# Reading a minibinder interface, mutant by mutant

The target is an HTH-like domain-containing protein from Vibrio.

Target sequence: MEICSNEKCGKAFKVFVSGAGFVGGEELEDIDCPYCKQTVRRERTSGTYLESKLDVHKVLNDSSSIQDFAEVLRAMYQDAPRGEQVLMIHLFGIKFGEIIRTKNISISTLVNEARMSTNYVTELSKGIGLAKYVQLKERT

Starting binder: SEEERRFNALLEDLLNSDYAKFFYATLKALSPGERENFIRYLREVLEPAGFRMLMAVWETMRARQ

Computed backbone of the complex, before any changes:
């Protein structure tokens, strides 16, 4: 998970390399933000970089990695309307709190993997704690 | 009924937790109009049992004041 260096964007995205390992020299290849389209850095590879937006709709279950949870958390956070970021963190905690607790996922590690300020650890903990008592409605 | 007993047990557990205190303080700090809007939002997004439980927290803690 990488953060766009464009100060007007700052969104997190994923980068994969494709075709690496061919015989031949490495070349500088651009890594472009999939949101704002600016080149954020260049790195040597024998393949090409594939950039993708975070998937807020990714299915999370008992087999999902902490990186999968972090992707959805970050996507909800960065896609939130202005002034609603904390609400989205609470909703994430309510929605996935039972799984996070059952898998014993570290809240501070999850917030860090989502590239979010440690100030949000408490807010995520509140949402996870509420998951015992409340559930979100299913969308139809 | 068994469902009512389970609801009351969870409500008592929540009332003894820090989360009930945070929820009460949040609603108390809102103006009457803001509070009504926030309650309407919670009713729309939460399953009915959870919404009823949070409203029971609000009413119970108000009465204890």
């Amino acid at each position: 998970m990488e953060i766009c260096s464009n100060e007007k964007c700052g969104k997190a995205f994923k980068v994969f390399v494709s075709g690496a390992g061919f015989v031949g020299g490495e070349e500088l290849e651009d890594i472009d933000c999939p949101y704002c389209k600016q080149t954020v850095r260049r790195e040597r590879t024998s393949g090409t970089y594939l950039e993708s937006k975070l998937d807020v709709h990714k299915v999370l279950n008992d087999s999902s990695s902490i990186q999968d949870f972090a992707e959805v958390l970050r996507a909800m956070y960065q896609d939130a309307p202005r002034g609603e970021q904390v609400l989205m963190i609470h909703l994430f905690g309510i929605k996935f709190g039972e799984i996070i607790r059952t898998k014993n996922i570290s809240i501070s590690t999850l917030v860090n993997e989502a590239r979010m300020s440690t100030n949000y650890v408490t807010e995520l903990s509140k949402g996870i704690g509420l998951a015992k008592y409340v559930q979100l409605k299913e969308r139809t | 009924s068994e469902e009512e007993r389970r609801f009351n047990a969870l409500l008592e557990d929540l009332l003894n937790s820090d989360y009930a205190k945070f929820f009460y303080a949040t609603l108390k700090a809102l103006s009457p109009g803001e509070r009504e809007n926030f309650i309407r939002y919670l009713r729309e997004v939460l399953e009915p049992a959870g919404f009823r439980m949070l409203m029971a927290v609000w009413e119970t803690m108000r009465a204890r004041q």

All structures and outcomes here are computed predictions, not laboratory measurements.

## 1. p.Glu47Asp

Problem: If the binder carried p.Glu47Asp, would binding get stronger?

Solution: No, it is predicted to weaken. The binder's loop residue 47 keeps its backbone hydrogen bond to target Gln135 and adds a side-chain bond. However, the shorter aspartate stops packing against target Gln135 and Lys137, which apparently matters more.

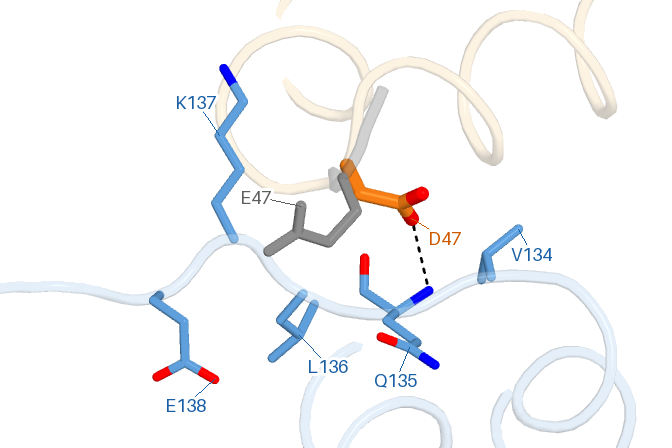
p.Glu47Asp beside target Gln135 and Lys137, with the old side chain gray, the new one orange and target residues blue. Each close-up shows one of several predicted models, with close polar atoms joined by dashes; the text counts only contacts that most of the models share.

## 2. p.Asp13Val

Problem: Does p.Asp13Val favor binding or disfavor it?

Solution: It strongly disfavors predicted binding, leaving no reliable pose. In helix 1, Asp13 forms a salt bridge with target Lys132 and a hydrogen bond to target Tyr133. Valine's side chain can supply neither.

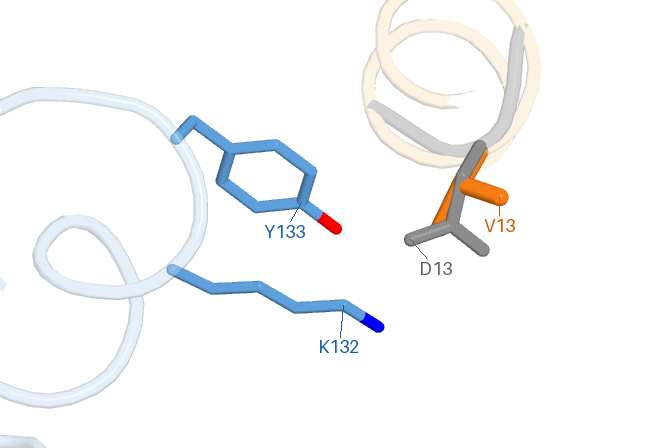
p.Asp13Val overlaid on the earlier pose, near target Lys132 and Tyr133.

## 3. p.Glu47Leu

Problem: Does the p.Glu47Leu mutant bind less or more avidly than the working design?

Solution: Far less avidly, by prediction, and its placement is uncertain. Branched, nonpolar leucine probably suits the polar target residues Gln135 and Lys137 poorly.

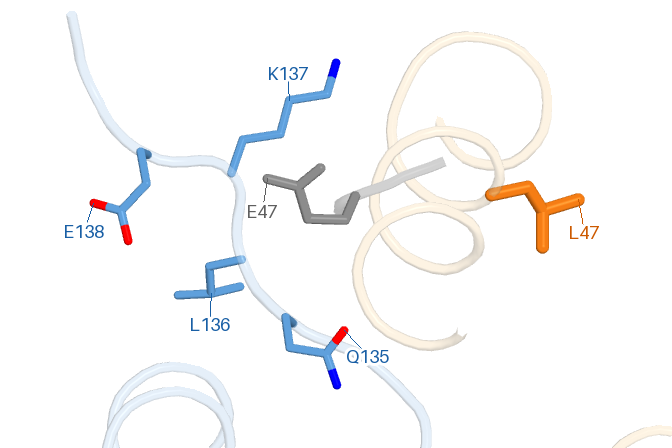
p.Glu47Leu overlaid on the earlier pose, near target Gln135 and Lys137.

## 4. p.Leu54Glu

Problem: Is p.Leu54Glu worth synthesizing for tighter binding?

Solution: No, it is expected to bind far worse, and no convincing complex emerges. Leu54 in helix 4 rests against target Val134, a hydrophobic contact where burying a charge is probably costly.

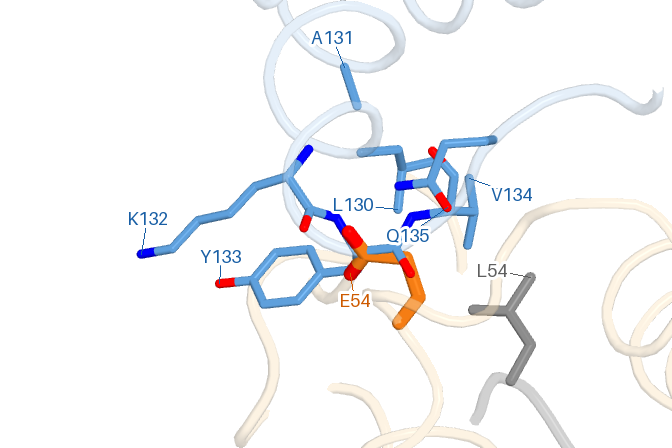
p.Leu54Glu overlaid on the earlier pose, near target Val134.

## 5. p.Leu10Val and p.Leu46Trp

Problem: With p.Leu10Val and p.Leu46Trp, does the binder become less sticky?

Solution: Yes, much less in the prediction, with no dependable pose. Leu10 in helix 1 only grazes target Tyr133, while loop residue Leu46 packs against target Val134. Tryptophan may crowd that spot, though neither substitution is tested alone.

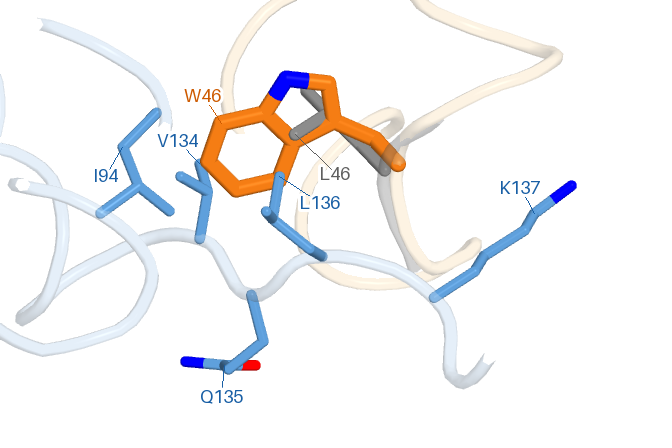
p.Leu46Trp overlaid on the earlier pose, near target Ile94, Val134 and Leu136.

## 6. p.Leu10Gln and p.Arg43Ala

Problem: Would p.Leu10Gln with p.Arg43Ala strengthen binding?

Solution: No, predicted binding stays about the same. Gln10 still brushes target Tyr133, and position 43 in helix 3 bonds to target Lys137 through its backbone, which alanine preserves. Packing elsewhere shows both gains and losses.

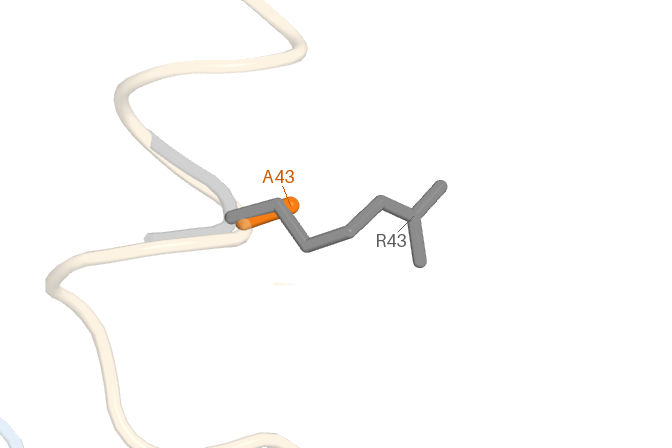
p.Arg43Ala, with the old binder overlaid on the new pose and no target residue close enough to draw.

## 7. p.Tyr19Arg and p.Leu54Glu

Problem: Do p.Tyr19Arg and p.Leu54Glu together favor binding?

Solution: They heavily disfavor modelled binding, and the pose is unresolved. Tyr19 in helix 2 lies against target Lys126, Gly129 and Leu130. Since p.Leu54Glu is so damaging alone, arginine's effect cannot be read.

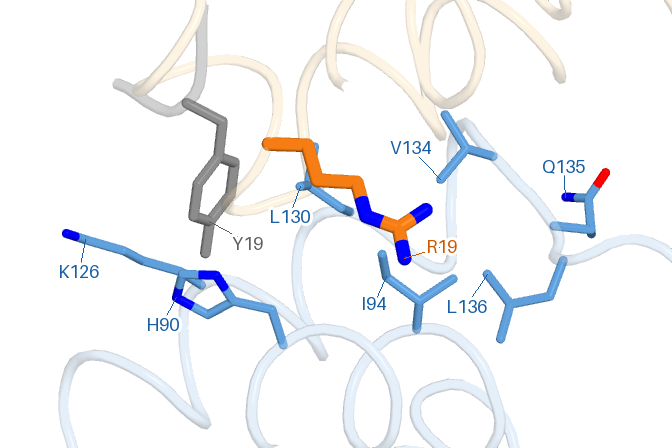
p.Tyr19Arg overlaid on the earlier pose, near target Lys126 and Leu130.

## 8. p.Tyr19Ala and p.Phe22Asp

Problem: Does a mutant with p.Tyr19Ala and p.Phe22Asp bind less or more avidly?

Solution: Far more avidly, by prediction, and it becomes the working design. Ala19 touches only target Gly129, while Asp22 stays against target Lys126. Binder Thr26 now reaches target His90, and binder Val45 meets target Leu91. Less bulk may let helix 2 settle, and aspartate may complement the lysine's charge, but the credit belongs to the pair.

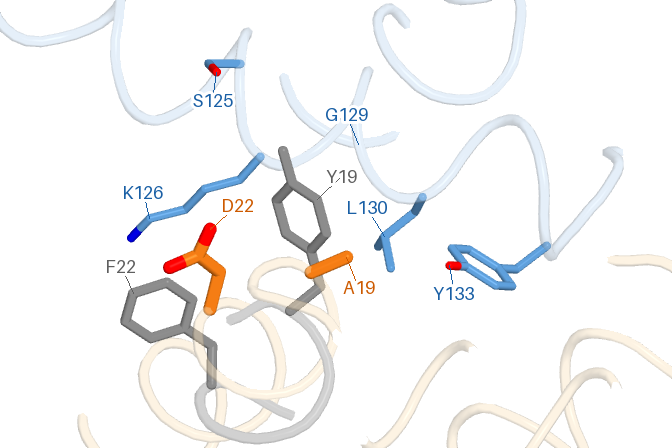
p.Tyr19Ala and p.Phe22Asp beside target Lys126, Gly129 and Leu130.

## 9. p.Glu44Arg

Problem: Is p.Glu44Arg worth making for a tighter grip?

Solution: Probably not; computed binding looks unchanged, despite some shifting contacts elsewhere. Position 44 in helix 3 bonds to target Lys137 through its backbone, which may explain why reversing the charge matters little.

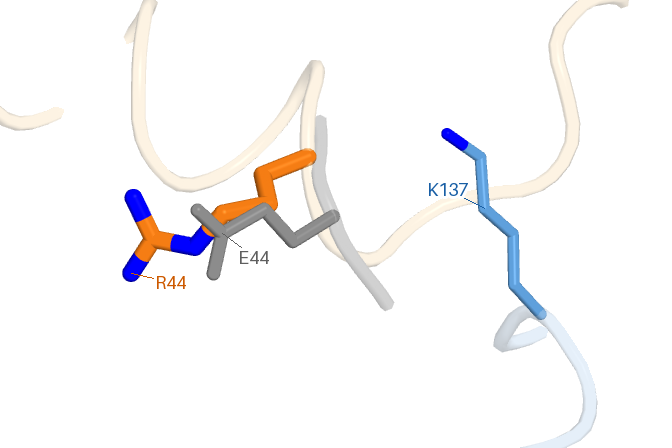
p.Glu44Arg beside target Lys137.

## 10. p.Asp13Leu and p.Phe38Val

Problem: Do p.Asp13Leu and p.Phe38Val make the binder less sticky?

Solution: Yes, predicted binding falls sharply, without a trustworthy pose. Leucine cannot reproduce Asp13's polar bonds to target Lys132 and Tyr133, and valine shrinks a helix 3 side chain resting on target Leu87. Either could contribute.

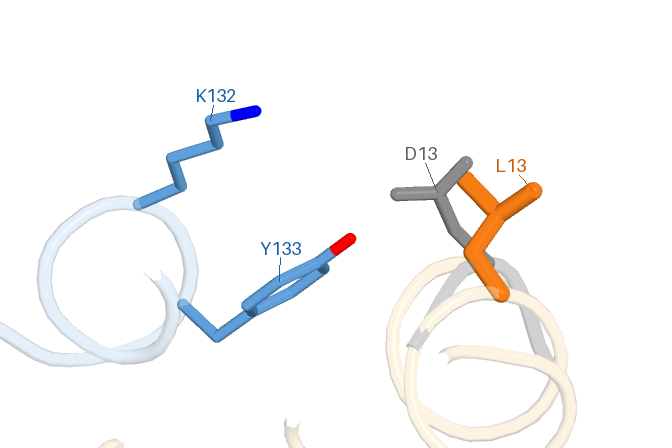
p.Asp13Leu beside target Lys132 and Tyr133.

## 11. p.Phe38Glu

Problem: Would the binder hold on more strongly with p.Phe38Glu?

Solution: No, modelled binding is about the same. Glu38 only skims target Leu87, and binder Thr26 leaves target His90, suggesting that these contacts contribute little here.

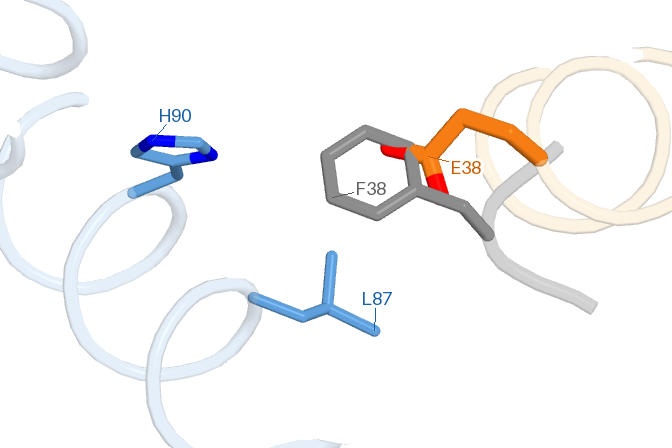
p.Phe38Glu beside target Leu87 and His90.

## 12. p.Val45Ala

Problem: Does p.Val45Ala help binding or hinder it?

Solution: It helps predicted binding and joins the working design. In helix 3, Ala45 retains the packing on target Leu91 and the backbone bond to target Lys137. Binder Leu42 gains contact with target Leu87, and binder Leu46 with target Ile94, perhaps because the smaller residue lets its neighbors approach.

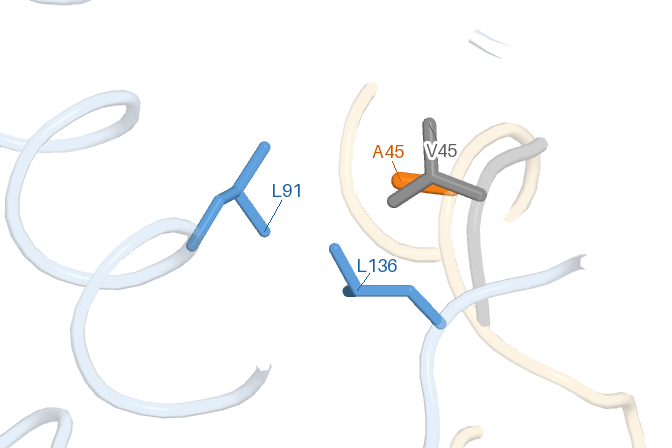
p.Val45Ala beside target Leu91 and Leu136.

## 13. p.Phe38Tyr and p.Tyr41Val

Problem: With p.Phe38Tyr and p.Tyr41Val, is binding less or more avid?

Solution: More avid in the prediction, so both are carried forward. Tyr38 stays on target Leu87 and adds packing and a hydrogen bond to target His90. Val41 keeps target Leu87 but gives up target Glu84, Met88 and Leu91, while binder Arg40 gains a salt bridge to that glutamate. The new polar bonds may outweigh the lost packing, though neither substitution is isolated.

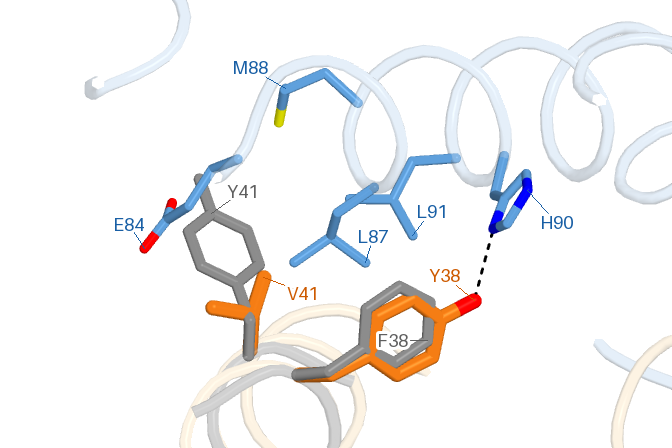
p.Phe38Tyr and p.Tyr41Val beside target Glu84, Leu87 and His90.

## 14. p.Leu14Met and p.Met53Ile

Problem: Is p.Leu14Met with p.Met53Ile worth synthesizing for higher affinity?

Solution: Probably not; predicted affinity holds level. Met14 in helix 1 still touches target Tyr133, while Ile53 in helix 4 loses that contact. Binder Ala19 now meets the same ring, possibly helping offset losses that include binder Arg40's salt bridge.

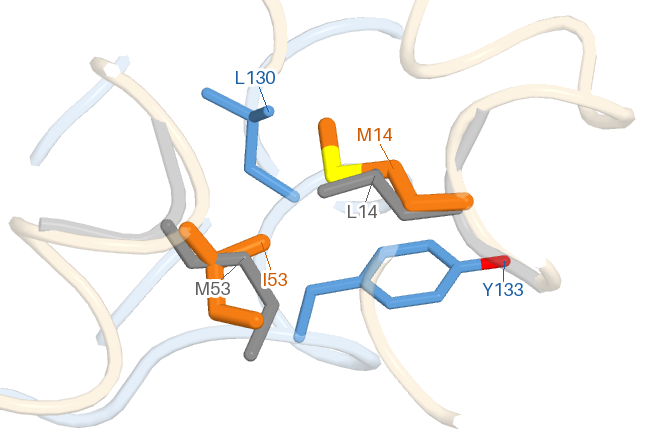
p.Leu14Met and p.Met53Ile beside target Leu130 and Tyr133.

## 15. p.Asp13Tyr

Problem: Does p.Asp13Tyr leave the binder less sticky?

Solution: No, it is predicted to be about equally sticky. Asp13 in this working design already lacks the salt bridge to target Lys132. Tyrosine loses the hydrogen bond to target Tyr133 but keeps the packing, and binder Phe23 gains target Leu130. An aromatic ring may compensate where valine cannot, although the surrounding design has also changed.

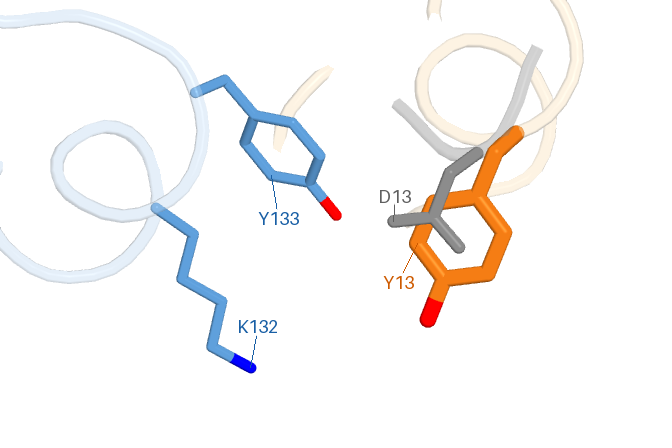
p.Asp13Tyr beside target Lys132 and Tyr133.

## 16. p.Asp22Ile and p.Leu42Phe

Problem: If the binder carried p.Asp22Ile and p.Leu42Phe, would binding strengthen?

Solution: No, computed binding stays roughly level. Ile22 still meets target Lys126, so a negative charge seems optional. In helix 3, Phe42 replaces glancing contacts with packing across target Leu87, His90, Leu91 and Ile94. The contacts do not explain why this brings no gain.

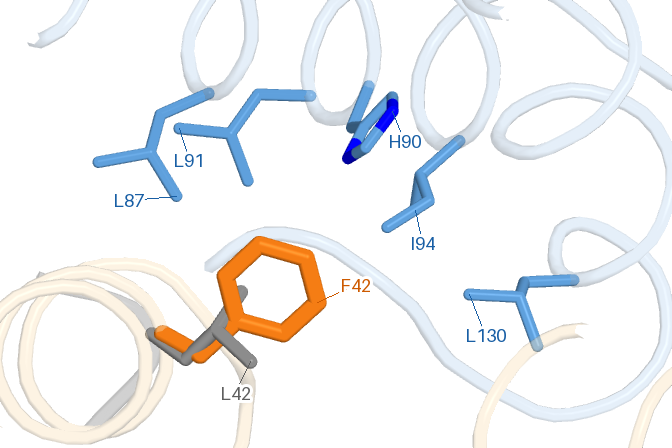
p.Leu42Phe beside target Leu87, His90, Leu91 and Ile94.

## 17. p.Leu10Ala and p.Val41Ser

Problem: Do p.Leu10Ala and p.Val41Ser favor binding or disfavor it?

Solution: Neither, the prediction suggests. Ala10 remains at the fringe of target Tyr133, and Ser41 still contacts target Leu87. Binder Asn37 and Arg40 lose their bonds to target Glu84, which therefore look dispensable.

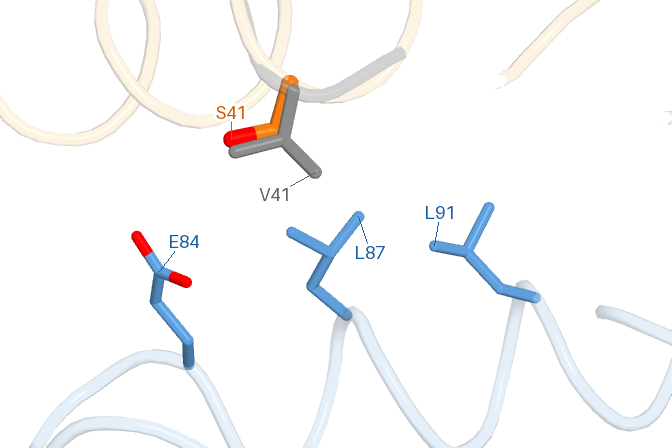
p.Val41Ser beside target Glu84, Leu87 and Leu91.

## 18. p.Tyr38Val and p.Glu47Asn

Problem: Does a mutant with p.Tyr38Val and p.Glu47Asn bind less or more avidly than the working design?

Solution: Less avidly, by prediction. Val38 keeps target Leu87 but loses target His90. Asn47 holds target Gln135 with an added hydrogen bond yet, like aspartate, stops packing against target Lys137. Either loss could matter.

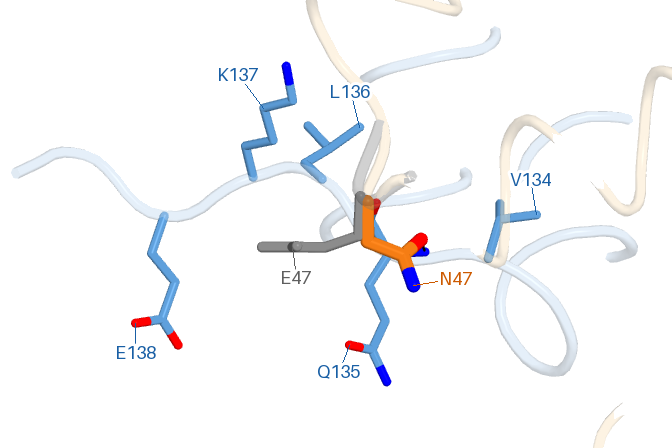
p.Glu47Asn beside target Gln135 and Lys137.

## What this target wants

The best design is mutant 13, predicted to bind far better than the start. It carries p.Tyr19Ala, p.Phe22Asp, p.Phe38Tyr, p.Tyr41Val and p.Val45Ala.

Final sequence: SEEERRFNALLEDLLNSDAAKDFYATLKALSPGERENYIRVLREALEPAGFRMLMAVWETMRARQ

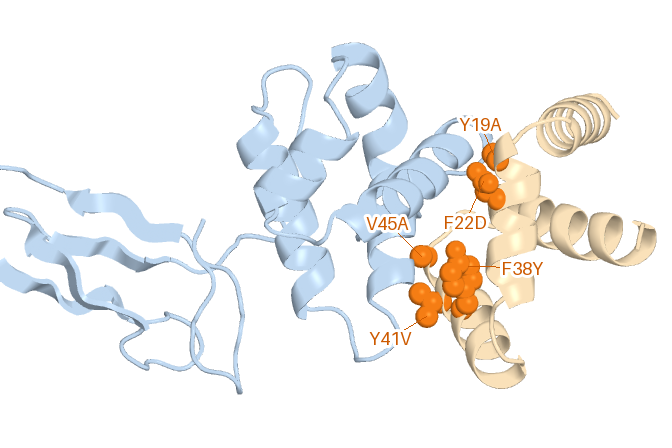
The final complex, with the target pale blue, the binder pale orange and side chains that differ from the start as orange spheres.

Along target residues Tyr133 to Lys137, the predictions favor hydrophobic packing from binder Leu14, Leu46 and Leu54, alongside backbone bonds from binder positions 44, 45 and 47. Glutamate fares best of the residues tried at 47, probably for its length and polarity. Binder position 13 suits aspartate, with tyrosine tolerated in the final design.

Against the target's helices, the predictions often favor less bulk: binder Ala45, and Ala19 paired with Asp22. They also favor binder Tyr38, which reaches target His90, paired with binder Val41. Binder positions 10, 43 and 44 appear permissive.

In the binder, they argue against glutamate at 54, valine at 13, and aspartate or leucine at 47. Leucine at 13, valine at 38, tryptophan at 46 and asparagine at 47 also deserve caution, though that evidence comes only from paired substitutions.